Interviewer: The target is the ribosomal processing cysteine protease Prp from Erysipelotrichia: MIKVTCEVKNSQIASLEIKGHAQSAEPGQDLVCSAVSAVTFGGLNALRNTQQNLNVEVQEGYVLITRSGEVESADEVVLTTILTQLETIARDYPKYVKILQKGKLKQ

The starting binder is a nanobody, numbered sequentially along its chain: QVQLQESGGGLVQAGGSLRLSCAASEHFSRFYAVGWFRQAPGKEREFVAAIRWRGGSTYYADSVKGRFTISRDNAKRTQYLQMSSLKPEDTAVYYCAAERFRSRSGLFSYKAYWGQGTQVTVSS

Predicted structure:
């Protein structure tokens, strides 16, 4: 089970946590883990500035992104794209990916 | 896609000094931390030193504290390891390391980038 927790403040992602991965024998879980990893790390590698107001912590089966202030507009788009792609995966594979979101991104 | 290239290795007598350099293909603003590991023949790769980009905090293995100094030069996309009071046990291949994001399990423990290594030999 992959669990995604997103906190939104002022219509902006304040934190995004992605944890868990499959080492189970269940069919299809390895494919979903690969998709989540590709979306997550592809987005992380596209971030332009992770040395100021974005903090990123990683390990196997774990990613945490936290905001401490203003983030440039290109990185805002990357963060919301990561979440949208994770939501797309979770909609098609609700058995393997669950998303908990606190707060609202848009009107 | 991140490429790291070490230079400055060589032969030096005990008590001598040597400066290693590592050039990166990206600006250091793209890295959480950069550093050095070393590997002697028949041993596992061990941590030597690291420097965080933000704040410039430095970290050293106990075996090199007071003798080695890590630094960075963002204008040249380069980090340095100044080694002083060298001992024969410092003989190893020294590897430049970089990580884009903080690793929860320790520096350079997950998805780190590595250089090809440079040989340092300290003669007695």

How does it sit?

Designer: The structures here are computed, so every effect on binding is a prediction rather than a measurement. The binder's CDR3 loop runs along a target strand, where binder R102 and R104 form backbone hydrogen bonds with target V56 and V58. Binder F101 and Y110 rest against that strand and a neighboring helix, while CDR1 and CDR2 meet the target around its loop residue Q51.

Interviewer: Each step alters the best binder so far, the template. The first substitution is R104Q, where arginine lies against target E57, Q59 and Y62. What happens?

Designer: It is predicted to diminish binding sharply, and the variant has no reliable placement. Glutamine can form the same backbone bond, so the arginine's reach or its positive charge near target E57 probably matters.

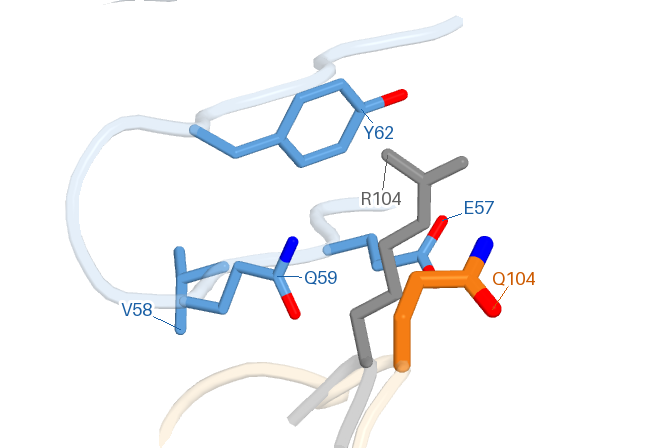
R104Q overlaid on the template's pose, with the old side chain gray, the new one orange, and target E57, V58, Q59 and Y62 blue. The close-ups each come from a single predicted structure, whose polar contacts are dashed; some don't hold up in repeat predictions, and the text doesn't count them.

Interviewer: What about S105D, at the adjacent serine that hydrogen-bonds to target Q59?

Designer: It comes out ahead in the prediction and becomes the template. The aspartate rests against target Q59 and bonds to it through its own backbone, while binder R104 and S109 also gain hydrogen bonds to that glutamine. Aspartate often stabilizes turns, so it may shape the loop around it.

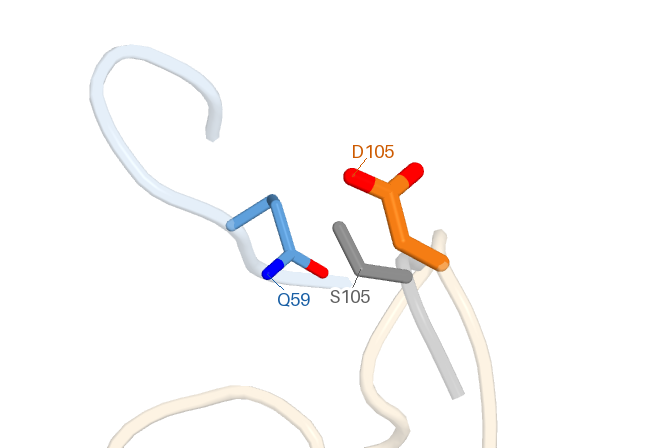
S105D beside target Q59.

Interviewer: And if D105V replaces that aspartate against target Q59?

Designer: The variant falls far behind in the prediction. Valine only grazes target Q59, and binder S109 loses its bond there. A branched, nonpolar side chain may be unable to support the turn.

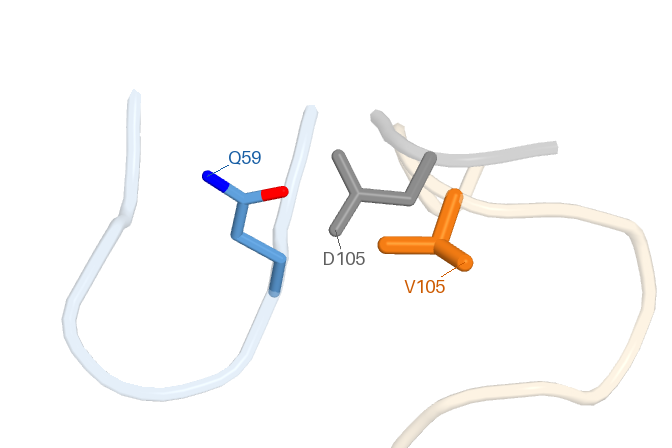
D105V beside target Q59.

Interviewer: Binder Y110, in CDR3, contacts target F41, V58, Q59 and E60. How does Y110L fare?

Designer: It is predicted to diminish binding greatly, leaving the binder's position uncertain. Leucine is hydrophobic, but likely cannot span helix and strand as the flat ring does.

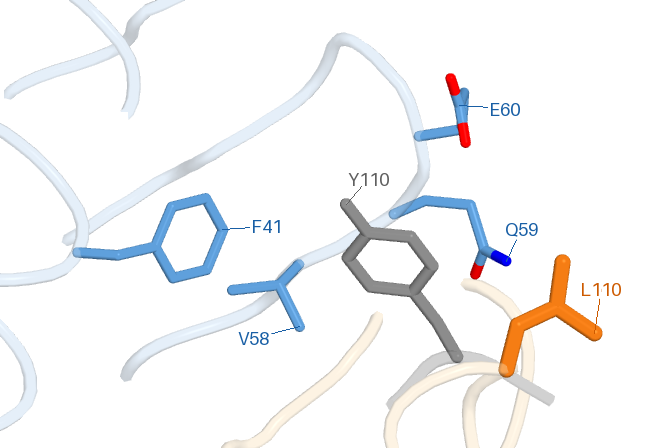
Y110L overlaid on the template's pose, near target F41, V58, Q59 and E60.

Interviewer: Next is R102F. In the template, this arginine pairs with the target's backbone and forms a salt bridge with target E57.

Designer: That comes out far behind in the prediction, with no dependable arrangement of the complex. Phenylalanine cannot make the salt bridge, which may help keep the backbones aligned.

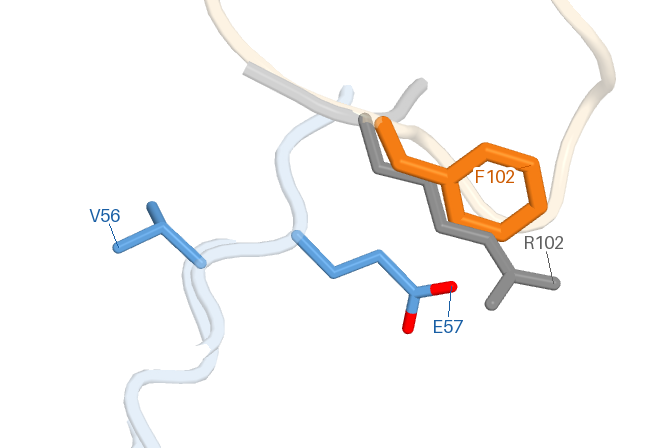
R102F overlaid on the template's pose, near target V56 and E57.

Interviewer: What about R102N with K111G, changing that arginine and a CDR3 lysine that leans on target F41?

Designer: Together they are predicted to diminish binding severely, and no clear docking emerges. Losing the salt bridge or the lysine's packing could be responsible, but this step cannot separate them.

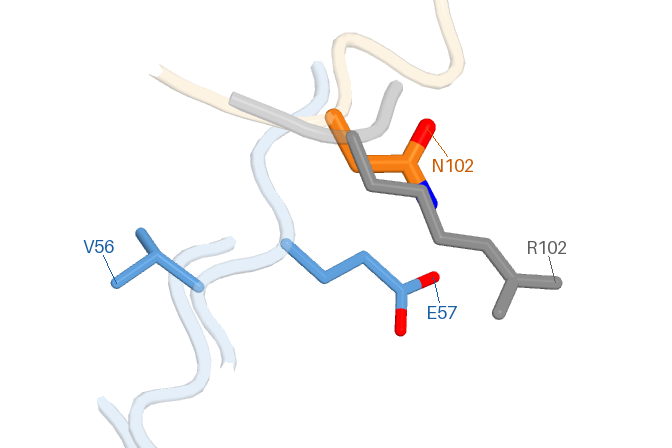
R102N near target V56 and E57.

Interviewer: Then come R54N and F101T. Binder R54, in CDR2, bonds to the backbone of target Q51, and F101 nestles among target L44, T50, V56 and V58.

Designer: The pair lands far behind in the prediction, without a trustworthy placement. Threonine is probably too small and polar for that hydrophobic patch, though the CDR2 substitution may contribute.

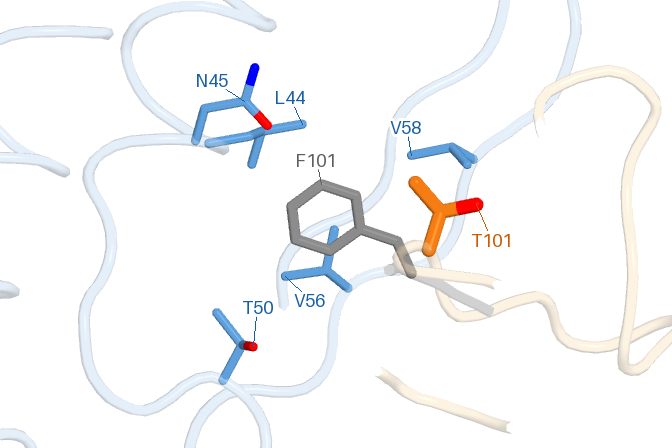
F101T overlaid on the template's pose, near target L44, T50, V56 and V58.

Interviewer: How about D105H with Y110Q? Both old residues touch target Q59, and the tyrosine also reaches target F41.

Designer: This step is predicted to diminish binding steeply, and its contacts are uncertain. It may both disturb the turn and sacrifice the ring's packing.

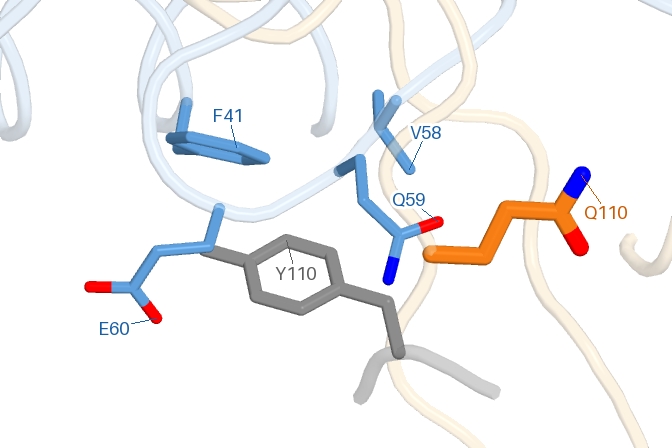
Y110Q overlaid on the template's pose, near target F41, V58, Q59 and E60.

Interviewer: F101A with R104F changes the ring on the hydrophobic patch and the arginine lying along the target strand. What follows?

Designer: It comes out far behind in the prediction, with no settled binding mode. Alanine would leave the patch largely uncovered, and phenylalanine removes a charge near target E57. Either could explain it.

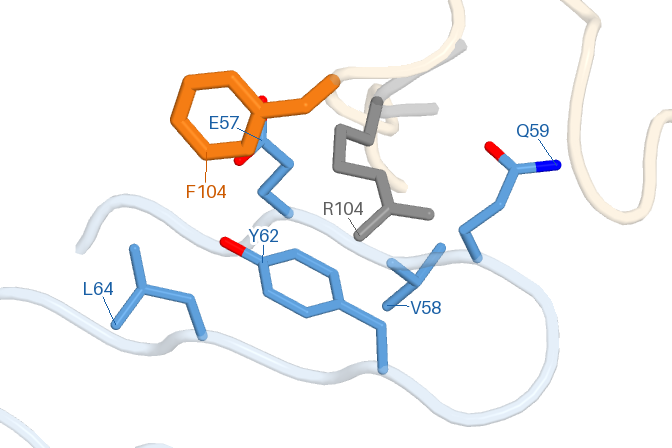
R104F overlaid on the template's pose, near target E57, V58, Q59 and Y62.

Interviewer: And R102G with S103W? The arginine pairs with target E57, while the serine only brushes target V58 and Q59.

Designer: These substitutions are predicted to diminish binding heavily, and the binder cannot be placed with confidence. Glycine may loosen the paired backbone as well as losing the charge, or tryptophan may crowd it.

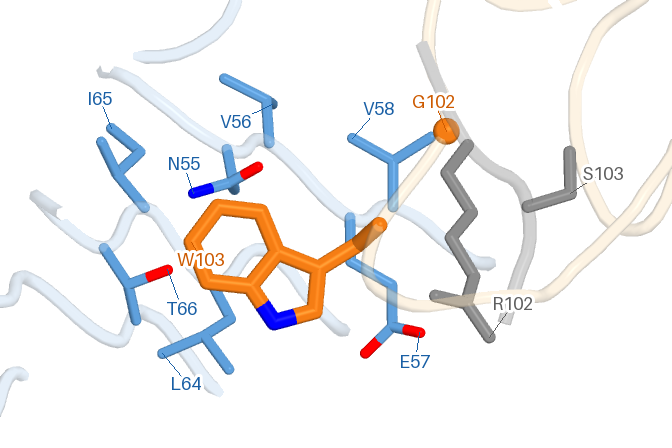
R102G and S103W overlaid on the template's pose, near target N55, V56, E57 and V58.

Interviewer: Next, R54S comes with A112P. The arginine contacts target Q51, and the CDR3 alanine has no consistent target contact.

Designer: The pair is predicted to boost binding and joins D105 in the template. Serine hardly reaches target Q51, and proline makes no lasting contact. Binder S109 gains a backbone hydrogen bond to target Q59, while binder F101 loses target T50 and binder K111 loses target F41. Proline may stiffen CDR3 in a useful shape, but neither substitution can be credited alone.

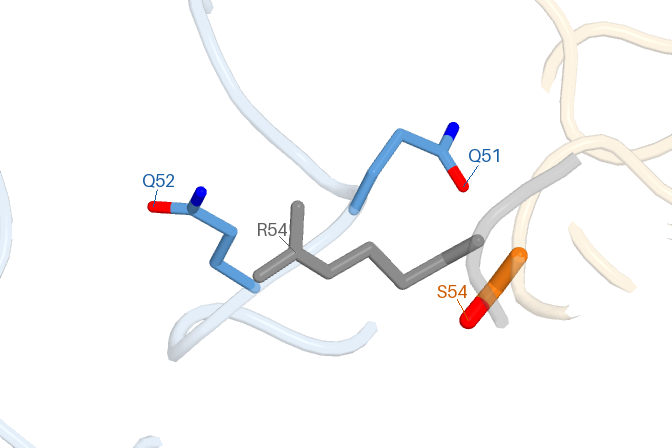
R54S near target Q51 and Q52.

Interviewer: On this template, what does Y110W do? The tyrosine still meets target F41, V58, Q59 and E60.

Designer: It drops far behind in the prediction and yields no convincing complex. An aromatic ring is apparently not enough, and the larger indole may not fit.

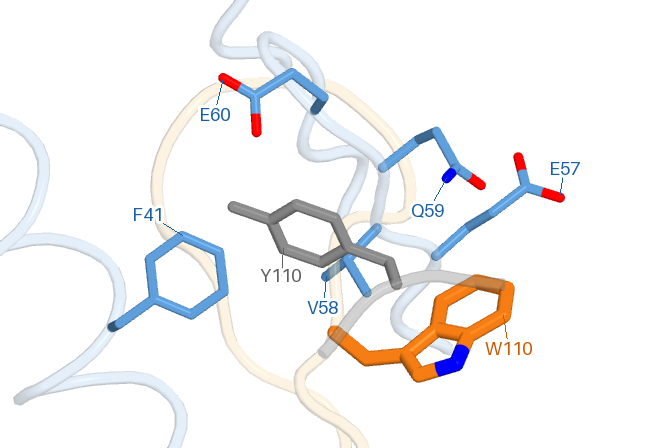
Y110W overlaid on the template's pose, near target F41, V58, Q59 and E60.

Interviewer: And Y110N, at the same site between helix and strand?

Designer: It too is predicted to diminish binding greatly. Asparagine keeps contact with target V58 and Q59 and bonds to the backbone of target E60, but misses target F41. Binder F31 also loses its bond to target Q51. Alongside leucine and tryptophan, this suggests the site suits tyrosine's particular shape.

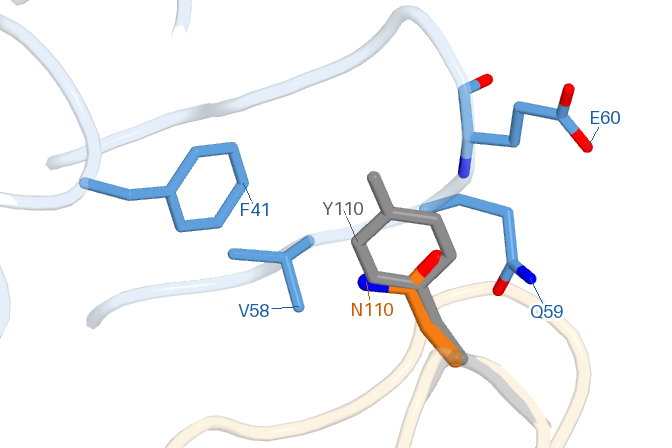
Y110N near target F41, V58, Q59 and E60.

Interviewer: S54R with D105S restores two starting residues. The serine currently skims target Q51, and the aspartate bonds to target Q59.

Designer: That comes out behind in the prediction. Arginine regains its bond to target Q51 and lies against target Q52, but S105 scarcely meets target Q59, and binder S109 loses its backbone bond there. Given the earlier S105D step, losing aspartate is a plausible cause.

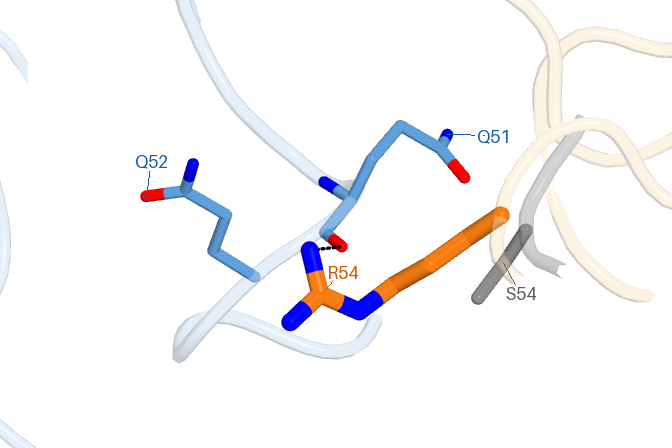
S54R near target Q51 and Q52.

Interviewer: What about R100Y with S103Q in CDR3? The arginine rests on N45 of the target helix, and the serine had only glancing contact with the strand earlier.

Designer: They are predicted to diminish binding strongly, with no reliable geometry to inspect. Either the lost arginine contact or extra bulk at position 103 might unsettle the loop.

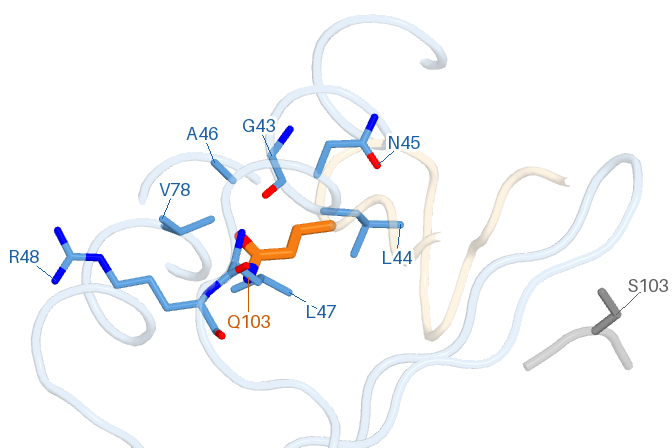
S103Q overlaid on the template's pose, with target L44, N45, L47 and R48.

Interviewer: Binder S109 bonds to target Q59 through both backbone and side chain. How does S109Y do?

Designer: It ends up far behind in the prediction. Tyrosine finds no stable contact, and binder R104 and D105 lose their backbone bonds to target Q59, although R104 gains a salt bridge with target E57. The bulky ring probably distorts the loop.

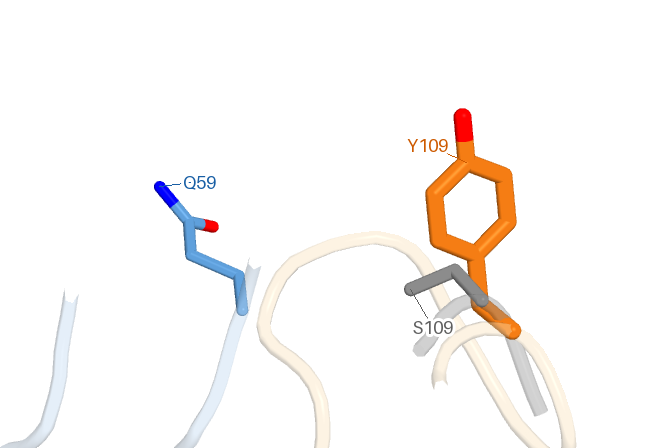
S109Y with target Q59.

Interviewer: Then S29Y with R104F? The CDR1 serine just grazes target Q51, while the arginine lies across target E57, Q59 and Y62.

Designer: The combination is predicted to diminish binding sharply, leaving the docking unresolved. Every replacement of R104 has fared similarly, which points toward that position without clearing S29Y.

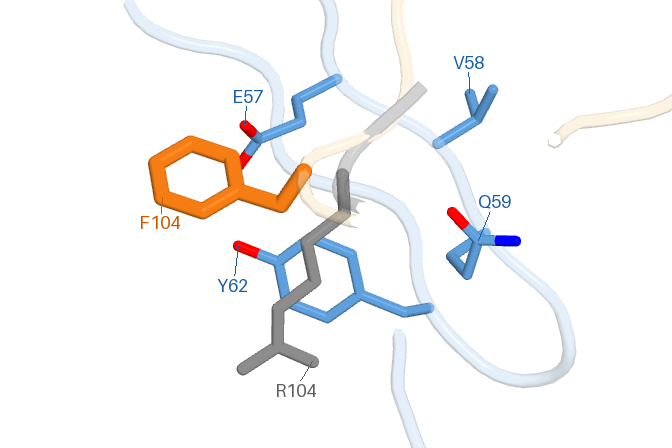
R104F overlaid on the template's pose, near target E57, V58, Q59 and Y62.

Interviewer: What of R102P, where arginine bonds to the backbone of target V56 and V58 and pairs with target E57?

Designer: The prediction puts it far behind, with no credible placement. Proline lacks both the charge and a backbone amide hydrogen, so it likely disrupts the strand pairing as well as the salt bridge.

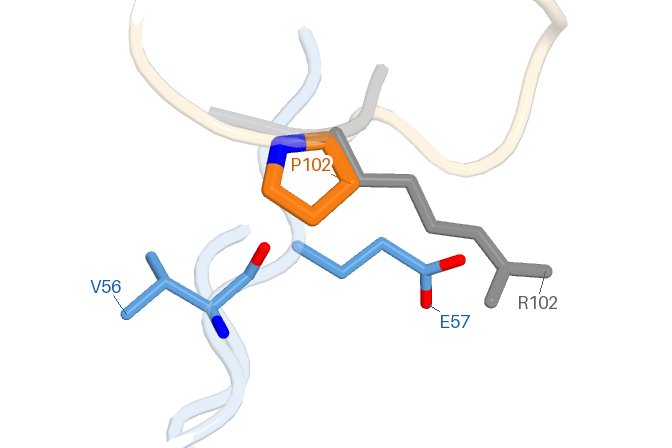
R102P overlaid on the template's pose, near target V56 and E57.

Interviewer: And S109E, at the serine that bonds to target Q59?

Designer: It is predicted to diminish binding greatly, and where the binder sits becomes unclear. Glutamate can accept hydrogen bonds but, like tyrosine, may be too large here.

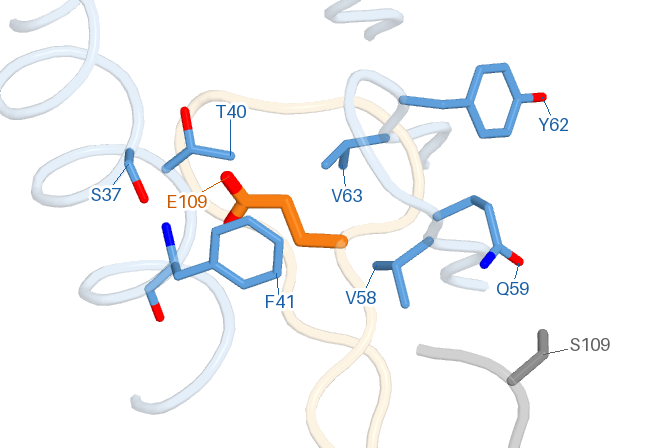
S109E overlaid on the template's pose, with target F41, V58, Q59 and Y62.

Interviewer: Which design is best overall?

Designer: The template carrying R54S, S105D and A112P: QVQLQESGGGLVQAGGSLRLSCAASEHFSRFYAVGWFRQAPGKEREFVAAIRWSGGSTYYADSVKGRFTISRDNAKRTQYLQMSSLKPEDTAVYYCAAERFRSRDGLFSYKPYWGQGTQVTVSS

It comes out far ahead of the starting design in the prediction, with moderate confidence in its modeled interface.

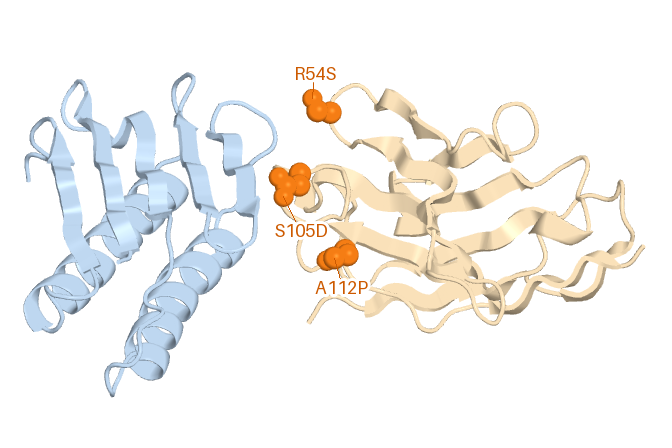
The final complex, with the target pale blue, the binder pale orange and the side chains that differ from the start as orange spheres.

Interviewer: So what does this target want from a binder?

Designer: The predictions favor a CDR3 that pairs its backbone with target V56 and V58, with arginines at binder positions 102 and 104 beside target E57. They favor phenylalanine at 101 over target L44, V56 and V58, although it is only ever changed alongside another residue, and tyrosine at 110 reaching from the strand to target F41.

Around target Q59, they favor short polar side chains, aspartate at binder 105 and serine at 109, which appear to support a hydrogen-bond network. Serine at 54 and proline at 112 are favored as a pair. Binder R30, F31 and W53 contact the target around N45, L47 and Q51, but their preferences are untested.

The predictions argue against removing the arginines along the strand, placing proline in the paired backbone, resizing the tyrosine at 110, or putting valine at 105 or a large side chain at 109.